Mutations in an antibody Fv designed against a VOC family protein

The starting design is an antibody Fv whose heavy and light chains sit side by side on a VOC family protein from Bacteroidota. All structures and binding changes here are computational predictions, not observations.

Target: MTDSSTFIYSTVPVIATHNIEKSLSYYSEILGFSVDFKYGDPLTYAGVKSGNAEIYFTLDPDMAQLFQKEECNPEIFIWVVDAGHLFNIHAANGAEIIEPVSDRPWGARQYVVREINGYHLKFAQAL

Starting design: VH: EVQLQESGPSLVKPSQTLSLTCSVTGDSVSRGLSSWIRKFPGNKLEYMGYINEDGDIYYHPSLKSRISITRDTSKNQYYLQLNSVTTEDTATYYCASEVDEVWGAGTTVTVSS VL: DIVLTQSPATLSVTPGDSVSLSCRASQSVDVSLHWYQQKSHESPRLLIKYTKNLGSGIPSRFSGSGSGTDFTLSINSVETEDFGMYFCQQLNQTPYTFGGGTKLEIK

Predicted structure:
């Protein structure tokens, strides 16, 4: 009983999208993720990754429309190695910056991007 | 499309408090930083501060002792309060949203006896 | 505070000319530099965000370039509606600061 392991290995956010191919292109070209898998013909599910971080997409036009038009957008928190450097890449690539990179009083350097499906991605580096 | 409009007094006496309202209208909500910026006579611009979506606030250090930025999300408005004004606070005051790429029309405030 | 120095202070041109406006920062601002246009009696209008990205509805004759400390706004074939003031702003660190402006006027 000296080694207790968790039965939960990880969590992966699933983003509702109108168009999986457009989401994959946005995440690879603007945000620098790699396409990991695609499922369905036509596509109904897919995933991207960057290092150990994974994000999945599900074809759900009704939910995607809701999030693109609401003032309360879902937020995904993403720990990163160097928030300042990644911010410069995302900004230069034309990502929609909701909040520019800044140091927070609780010890994080962070910024916020609104991604193509209306979700907010908060990228943060522990300081 | 989002529109911003400043409202408040055009004349304030020295030592009083300047209070301005930014009203946000349009078919989308205000996102990112809700900012106050002023333009002095002579075309010098000063970024006064912001309130972000989480309610976090930034104030310019030279103003920190006398500035307050607040909001009321139910009215889709945010506010500037500047205490203890002097004639050096005479400027055109703008509210602005960088994400929505819009500035208000501006309101000229004169501080004079 | 990061000081932004704009040059020239005034630039007189004929419609159809191509021009470049300079903004120099006292220290690196990475890519976090915006360009604004302000005409008489109007509010500022965002032209370029984050060095090179066109603002919404901005004509492609406007472009931005540079990085770090040296930034340029270029206008290819100036039109009569382009005359007015141009300001740069840095957003690399607070306090966010503006340049002193360049006046683009008809020759």
């Amino acid at each position: 009983m000296t080694d207790s392991s968790t039965f939960i290995y990880s969590t992966v956010p699933v983003i509702a999208t109108h168009n999986i191919e457009k989401s994959l292109s946005y995440y690879s070209e603007i945000l620098g993720f790699s396409v990991d898998f695609k499922y369905g013909d036509p596509l109904t599910y897919a995933g991207v990754k960057s290092g150990n971080a994974e994000i999945y997409f599900t074809l759900d036009p009704d939910m995607a429309q809701l999030f693109q038009k609401e003032e309360c957008n879902p937020e995904i928190f993403i720990w990163v190695v160097d928030a300042g450097h990644l911010f410069n890449i995302h900004a230069a690539n034309g990502a929609e910056i909701i909040e520019p990179v800044s140091d927070r009083p609780w010890g994080a350097r962070q910024y916020v991007v609104r991604e193509i499906n209306g979700y907010h991605l908060k990228f943060a580096q522990a300081l | 499309e989002v529109q911003l409009q400043e409202s408040g007094p055009s004349l304030v006496k020295p030592s009083q408090t300047l209070s301005l309202t930014c009203s946000v209208t349009g078919d989308s909500v205000s996102r990112g930083l809700s900012s106050w910026i002023r333009k002095f006579p002579g075309n010098k611009l000063e970024y006064m501060g912001y309130i972000n979506e989480d309610g976090d606030i930034y104030y310019h250090p030279s103003l920190k002792s006398r500035i307050s930025i607040t909001r009321d999300t139910s009215k889709n408005q945010y506010y500037l309060q500047l205490n203890s004004v002097t004639t050096e606070d005479t400027a055109t005051y703008y509210c602005a949203s960088e994400v929505d790429e819009v500035w208000g029309a501006g309101t000229t405030v004169t501080v004079s006896s | 505070d990061i000081v932004l120095t704009q040059s020239p202070a005034t630039l007189s041109v004929t419609p159809g000319d191509s021009v470049s406006l300079s903004c120099r920062a006292s220290q690196s601002v990475d890519v976090s530099l915006h360009w604004y246009q302000q005409k008489s009696h109007e509010s500022p209008r965002l032209l370029i965000k984050y060095t090179k990205n066109l603002g919404s509805g901005i004509p492609s004759r406007f472009s931005g370039s540079g990085s770090g400390t040296d930034f340029t706004l270029s206008i290819n074939s100036v039109e009569t509606e382009d005359f007015g003031m141009y300001f740069c702003q840095q957003l690399n660190q607070t306090p966010y600061t503006f340049g002193g402006g360049t006046k683009l006027e008809i020759k």

Binder residues are labelled heavy or light and numbered sequentially along each chain.

Heavy Leu33 lies against target Glu99 and Pro100, and heavy Asn52 hydrogen-bonds to Glu99. In CDR-H2, heavy Asp54 and Asp56 form salt bridges with target Lys122 and Arg104. The light chain covers a target helix: light Asp30 hydrogen-bonds to Asn88, light Tyr50 rests against Phe87, Ala91 and nearby Ile97, and light Asn53 hydrogen-bonds to the Ala91 backbone. Each mutant is compared with the parent sequence, the best design so far.

1. Owing to light Ser32Asn, the complex is predicted to weaken greatly. The CDR-L1 serine only grazes target Phe87, and the mutant cannot be placed reliably. There may be too little room beside the helix for a larger side chain.

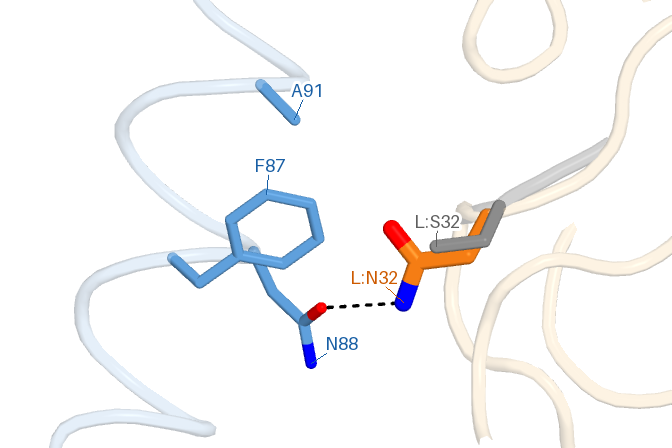
Light Ser32Asn near target Phe87, Asn88 and Ala91, with the old side chain gray, the new one orange and the target's residues blue. Throughout, dashed lines are the polar contacts of just the one model drawn; a bond that most other predictions lack is treated as absent in the text.

2. Scoring heavy Leu33Ser/Asp54Glu suggests much poorer binding, with no dependable pose. Serine removes the hydrophobic surface that met target Glu99 and Pro100, while glutamate lengthens the acid paired with target Lys122. Either could be responsible.

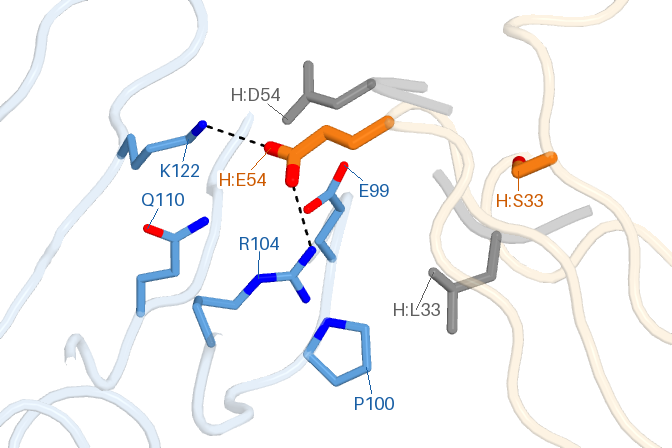
Heavy Leu33Ser/Asp54Glu with target Glu99, Pro100, Arg104 and Lys122.

3. For heavy Arg31Glu/light Tyr50Lys, the predicted binding outlook is strongly negative, and the pose is uncertain. Reversing the heavy-chain charge might relieve repulsion from target Arg114, but lysine puts a charge where the light-chain ring met a nonpolar patch. The effects cannot be separated.

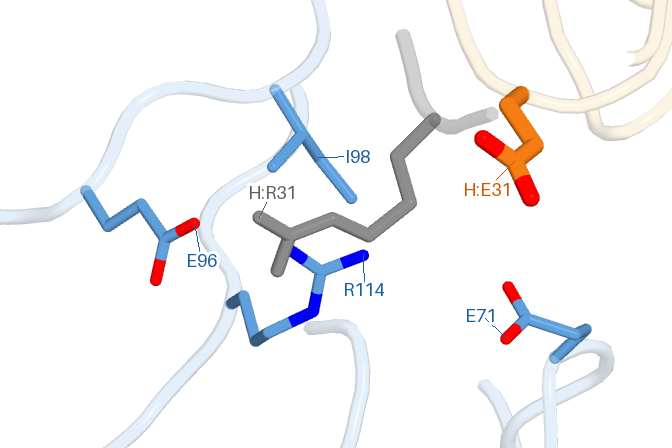
Heavy Arg31Glu with target Glu71, Glu96, Ile98 and Arg114.

4. When introduced into this binder, heavy Asp56Glu/light Tyr50Asn is predicted to have little effect on binding, and the parent stays. The pose shifts: heavy Glu56 trades target Arg104 for a salt bridge to Lys122 and a hydrogen bond to Gln110, though it nears the like-charged Glu99. Light Asn50 touches only target Ala91. New contacts, including those of heavy Tyr50 with target Glu99 and Ser102, may offset the lost ring.

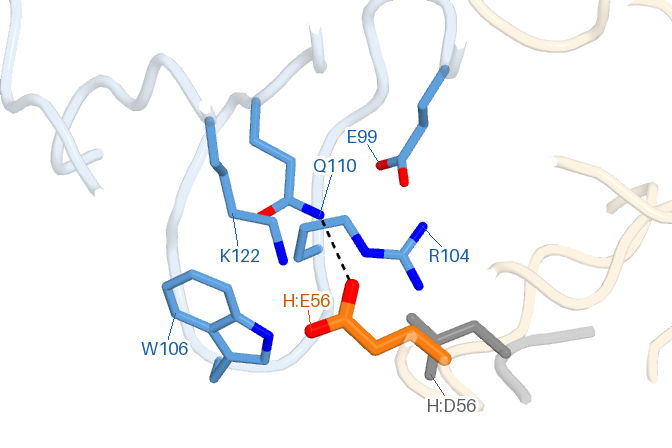
Heavy Asp56Glu with target Glu99, Arg104, Gln110 and Lys122.

5. The modelled interaction of the heavy Leu33Gly mutant loses much strength against the parent sequence, and no clear pose emerges. Glycine leaves no side chain to cover target Glu99 and Pro100, so bulk at this CDR-H1 position appears important.

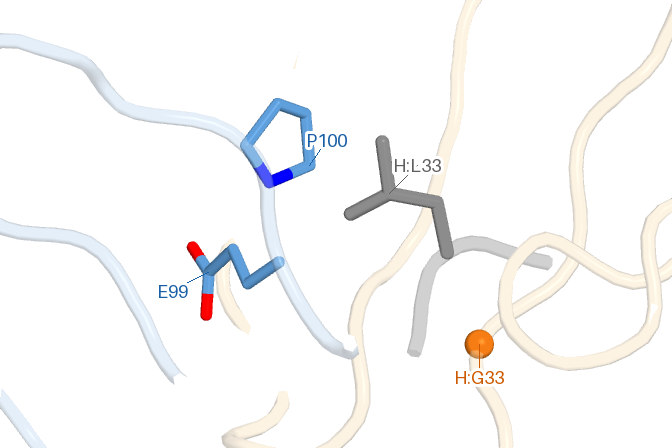
Heavy Leu33Gly laid onto the parent's pose, with target Glu99 and Pro100.

6. Heavy Asn52Arg/Asp54Glu leaves the Fv a far weaker predicted binder, without a trustworthy pose. Arginine could in principle pair with target Glu99, but it is much longer than the asparagine bonded there. Crowding is plausible, as is disruption of the salt bridge to target Lys122.

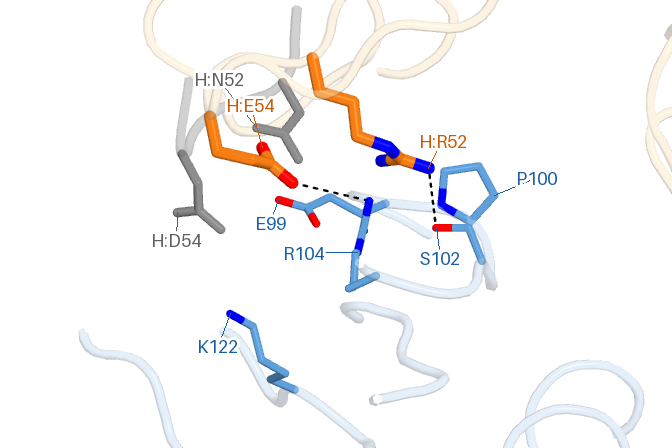
Heavy Asn52Arg/Asp54Glu with target Glu99, Ser102, Arg104 and Lys122.

7. Owing to heavy Leu33Ser/light Tyr96Trp, the modelled complex weakens sharply and has no settled arrangement. Both original residues lie by target Pro100, the tyrosine only just touching it. Shrinking heavy 33 could suffice, as the glycine mutant suggests, so tryptophan's effect is unknown.

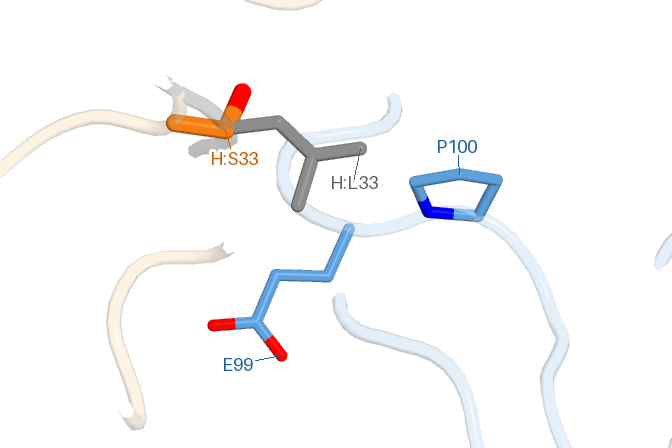
Heavy Leu33Ser with target Glu99 and Pro100.

8. Scoring light Asn53Trp suggests better binding, and this mutant becomes the parent. The CDR-L2 asparagine bonded to the target Ala91 backbone; tryptophan bonds to the Ala92 backbone and lies across Asn93 and Gly94. The indole probably suits the helix end because it combines a hydrogen-bond donor with a broad face. Elsewhere, light Leu91 gains contact with target Pro100 as heavy Leu33 loses it, and the heavy Ile57 backbone bonds to target Arg104.

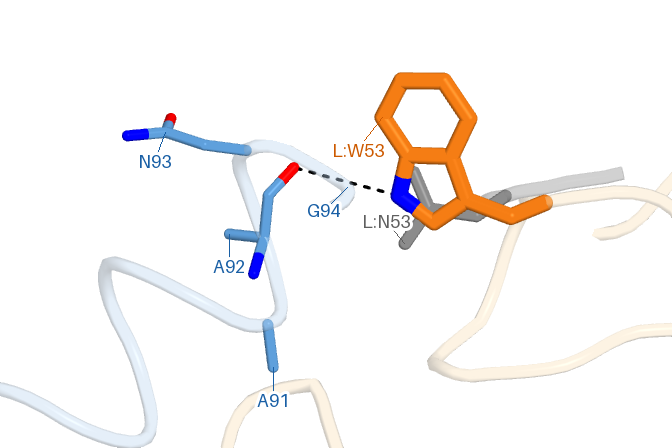
Light Asn53Trp with target Ala91, Ala92, Asn93 and Gly94.

9. For light Asn92Gly, the predicted binding outlook is negative. The asparagine only brushes target Asn88 and Val101, and glycine makes no lasting contact. Light Leu91 and Tyr96 also lose their packing against target Pro100, perhaps because glycine loosens CDR-L3.

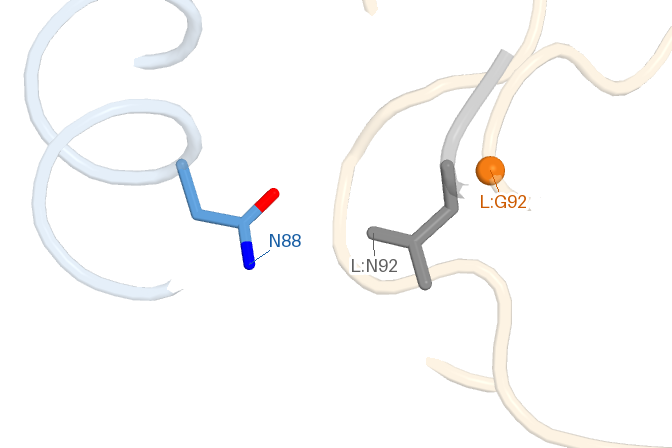
Light Asn92Gly with target Asn88.

10. When introduced into this binder, light Tyr96Phe is predicted to impair binding. The ring still meets target Pro100, but the hydrogen bonds to the Pro100 and Val101 backbone disappear with the hydroxyl, which likely explains the decline. Light Trp53 also loses its bond to target Ala92.

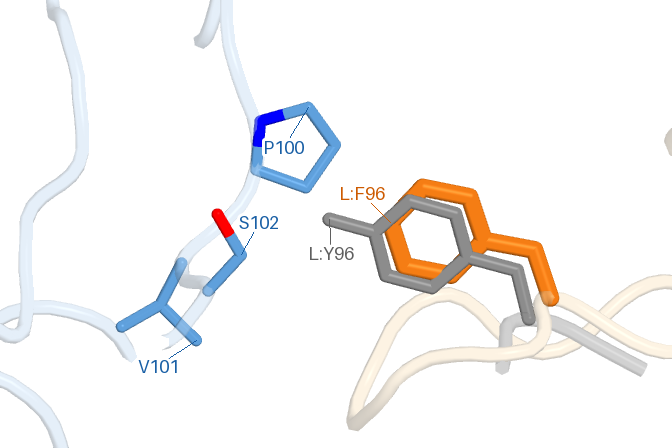
Light Tyr96Phe with target Pro100, Val101 and Ser102.

11. The computed interaction of the light Tyr50Arg mutant is far weaker than the parent's, and its placement is unreliable. A flexible, charged side chain probably fits poorly against nonpolar target Phe87, Ala91 and Ile97.

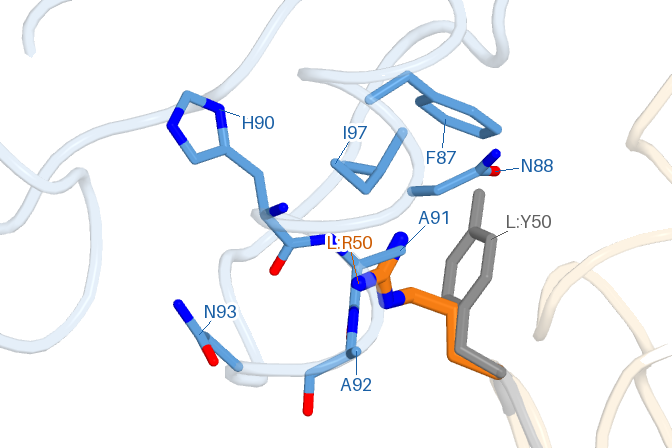
Light Tyr50Arg laid onto the parent's pose, with target Phe87, Ala91 and Ile97.

12. Light Asp30Asn/Tyr50Ile leaves the Fv a much weaker predicted binder. Light Asn30 keeps the contact with target Asn88, but light Ile50 reaches only Ala91, giving up Phe87 and Ile97. The lost packing may contribute, although Asn50 lost it too without a net penalty, in a shifted pose with a different accompanying mutation.

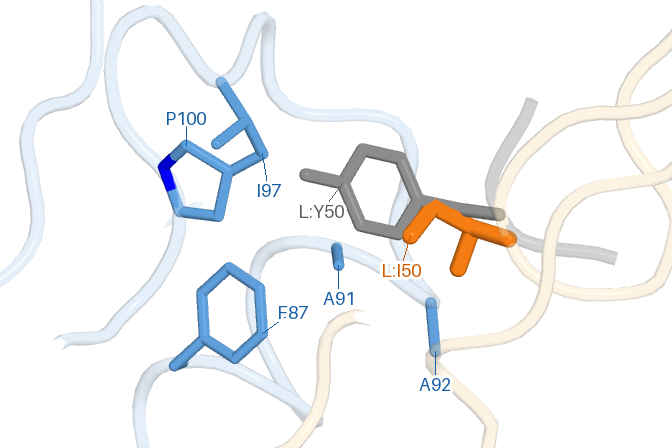
Light Tyr50Ile with target Phe87, Ala91 and Ile97.

13. Owing to heavy Leu33Tyr, the complex is expected to weaken greatly. Leucine touches target Glu99 in this parent, while tyrosine reaches both Glu99 and Pro100. The contacts do not explain the loss, though burying the hydroxyl could be costly.

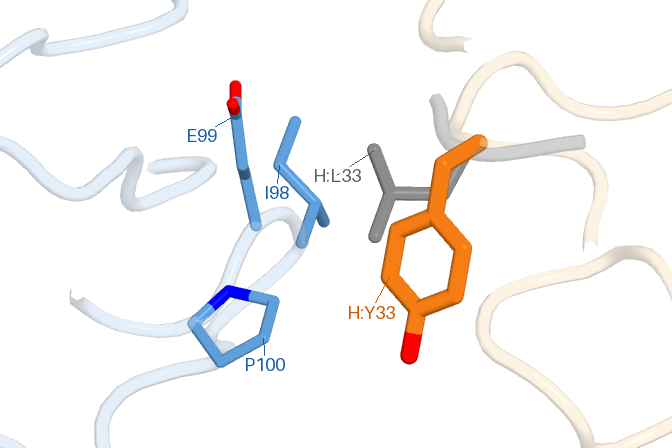
Heavy Leu33Tyr with target Ile98, Glu99 and Pro100.

14. Scoring light Tyr96Val suggests much poorer binding, and the Fv finds no convincing position. Valine lacks both the ring that rested against target Pro100 and the hydroxyl that reached the target backbone.

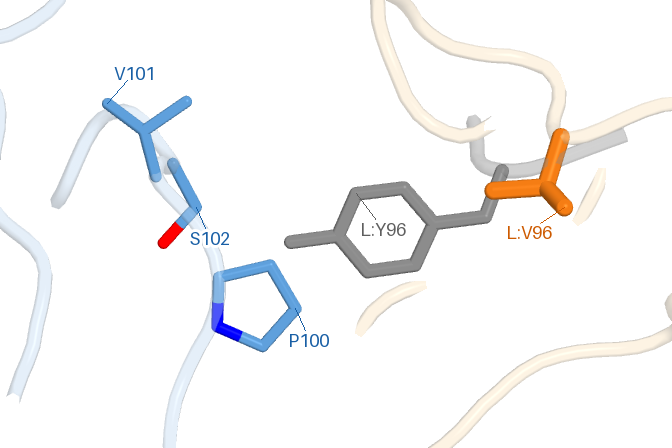
Light Tyr96Val with target Pro100, Val101 and Ser102.

15. For light Tyr96Asp, the predicted binding outlook is negative. Aspartate holds no stable contact with the target, presumably being too short and unable to donate hydrogen bonds to backbone carbonyls. Why it costs less than valine is unclear.

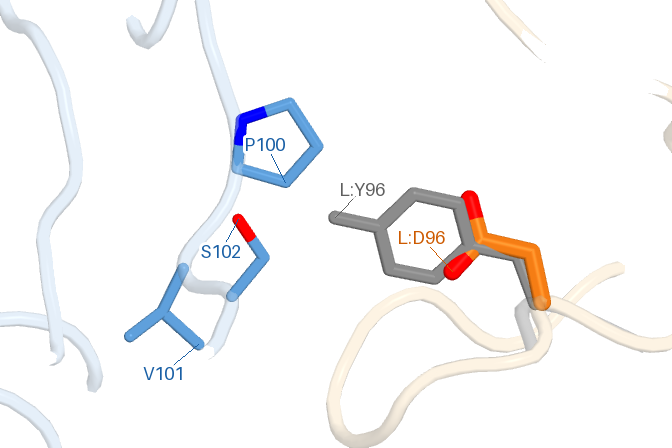
Light Tyr96Asp with target Pro100, Val101 and Ser102.

16. When introduced into this binder, heavy Leu33Phe/light Asp30Glu is predicted to improve binding, and both mutations carry forward. Heavy Phe33 extends the contact from target Glu99 to Pro100, as tyrosine did but without a hydroxyl, while light Tyr96 loses its packing there. The longer light Glu30 stays against target Asn88 and also hydrogen-bonds to His85. Neither mutation is tested alone, so either may drive the gain.

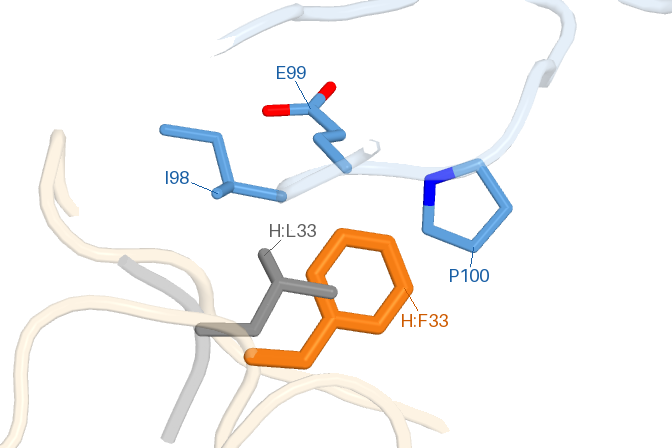
Heavy Leu33Phe with target Ile98, Glu99 and Pro100.

17. The modelled interaction of the heavy Tyr50Phe/Ile57Glu mutant gains strength over the parent sequence, and both mutations are kept. Heavy Phe50 packs against target Ser102 and Arg104, to which the tyrosine hydrogen-bonded. Heavy Glu57 retains the backbone hydrogen bond to Arg104. Added negative charge near that arginine may help, but no new salt bridge appears and the individual contributions are unresolved.

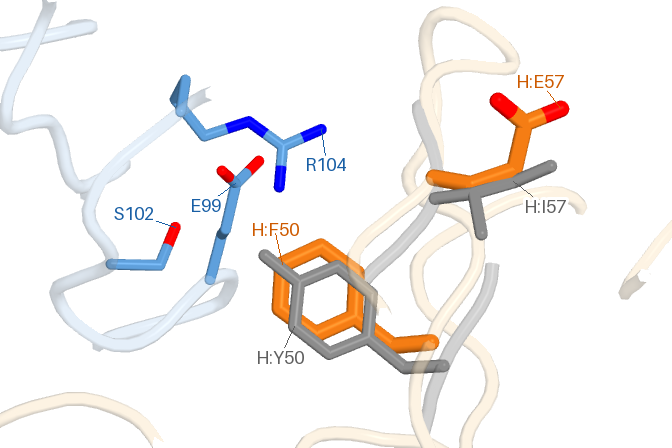
Heavy Tyr50Phe/Ile57Glu with target Glu99, Ser102 and Arg104.

The best design overall carries heavy Leu33Phe/Tyr50Phe/Ile57Glu and light Asp30Glu/Asn53Trp. It has a confidently modelled interface and is predicted to bind far better than the starting design.

Final design: VH: EVQLQESGPSLVKPSQTLSLTCSVTGDSVSRGFSSWIRKFPGNKLEYMGFINEDGDEYYHPSLKSRISITRDTSKNQYYLQLNSVTTEDTATYYCASEVDEVWGAGTTVTVSS VL: DIVLTQSPATLSVTPGDSVSLSCRASQSVEVSLHWYQQKSHESPRLLIKYTKWLGSGIPSRFSGSGSGTDFTLSINSVETEDFGMYFCQQLNQTPYTFGGGTKLEIK

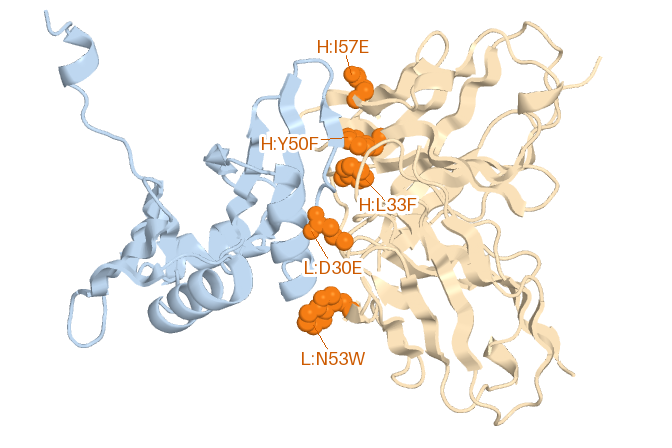
The whole final complex, with the target pale blue, the binder pale orange and side chains that differ from the start as orange spheres.

Along the target helix, the predictions favor tryptophan at light 53 for the Ala91–Gly94 backbone, tyrosine at light 50 for the Phe87/Ala91/Ile97 patch, and a small serine at light 32. In the best design, light Glu30 reaches target His85, and light Ser32 and Asn92 hydrogen-bond to target Asn88.

Around target Glu99–Val101, they favor a sizeable, wholly nonpolar side chain at heavy 33 and tyrosine at light 96, whose ring and hydroxyl both seem to count. Target Ser102, Arg104 and Lys122 are met by an acidic CDR-H2, with heavy Asp54 supplying the salt bridge to Lys122 and heavy Phe50 and Glu57 favored as a pair.

The predictions argue against very small residues or tyrosine at heavy 33, positive charge at light 50, asparagine at light 32, glycine at light 92, and phenylalanine, valine or aspartate at light 96.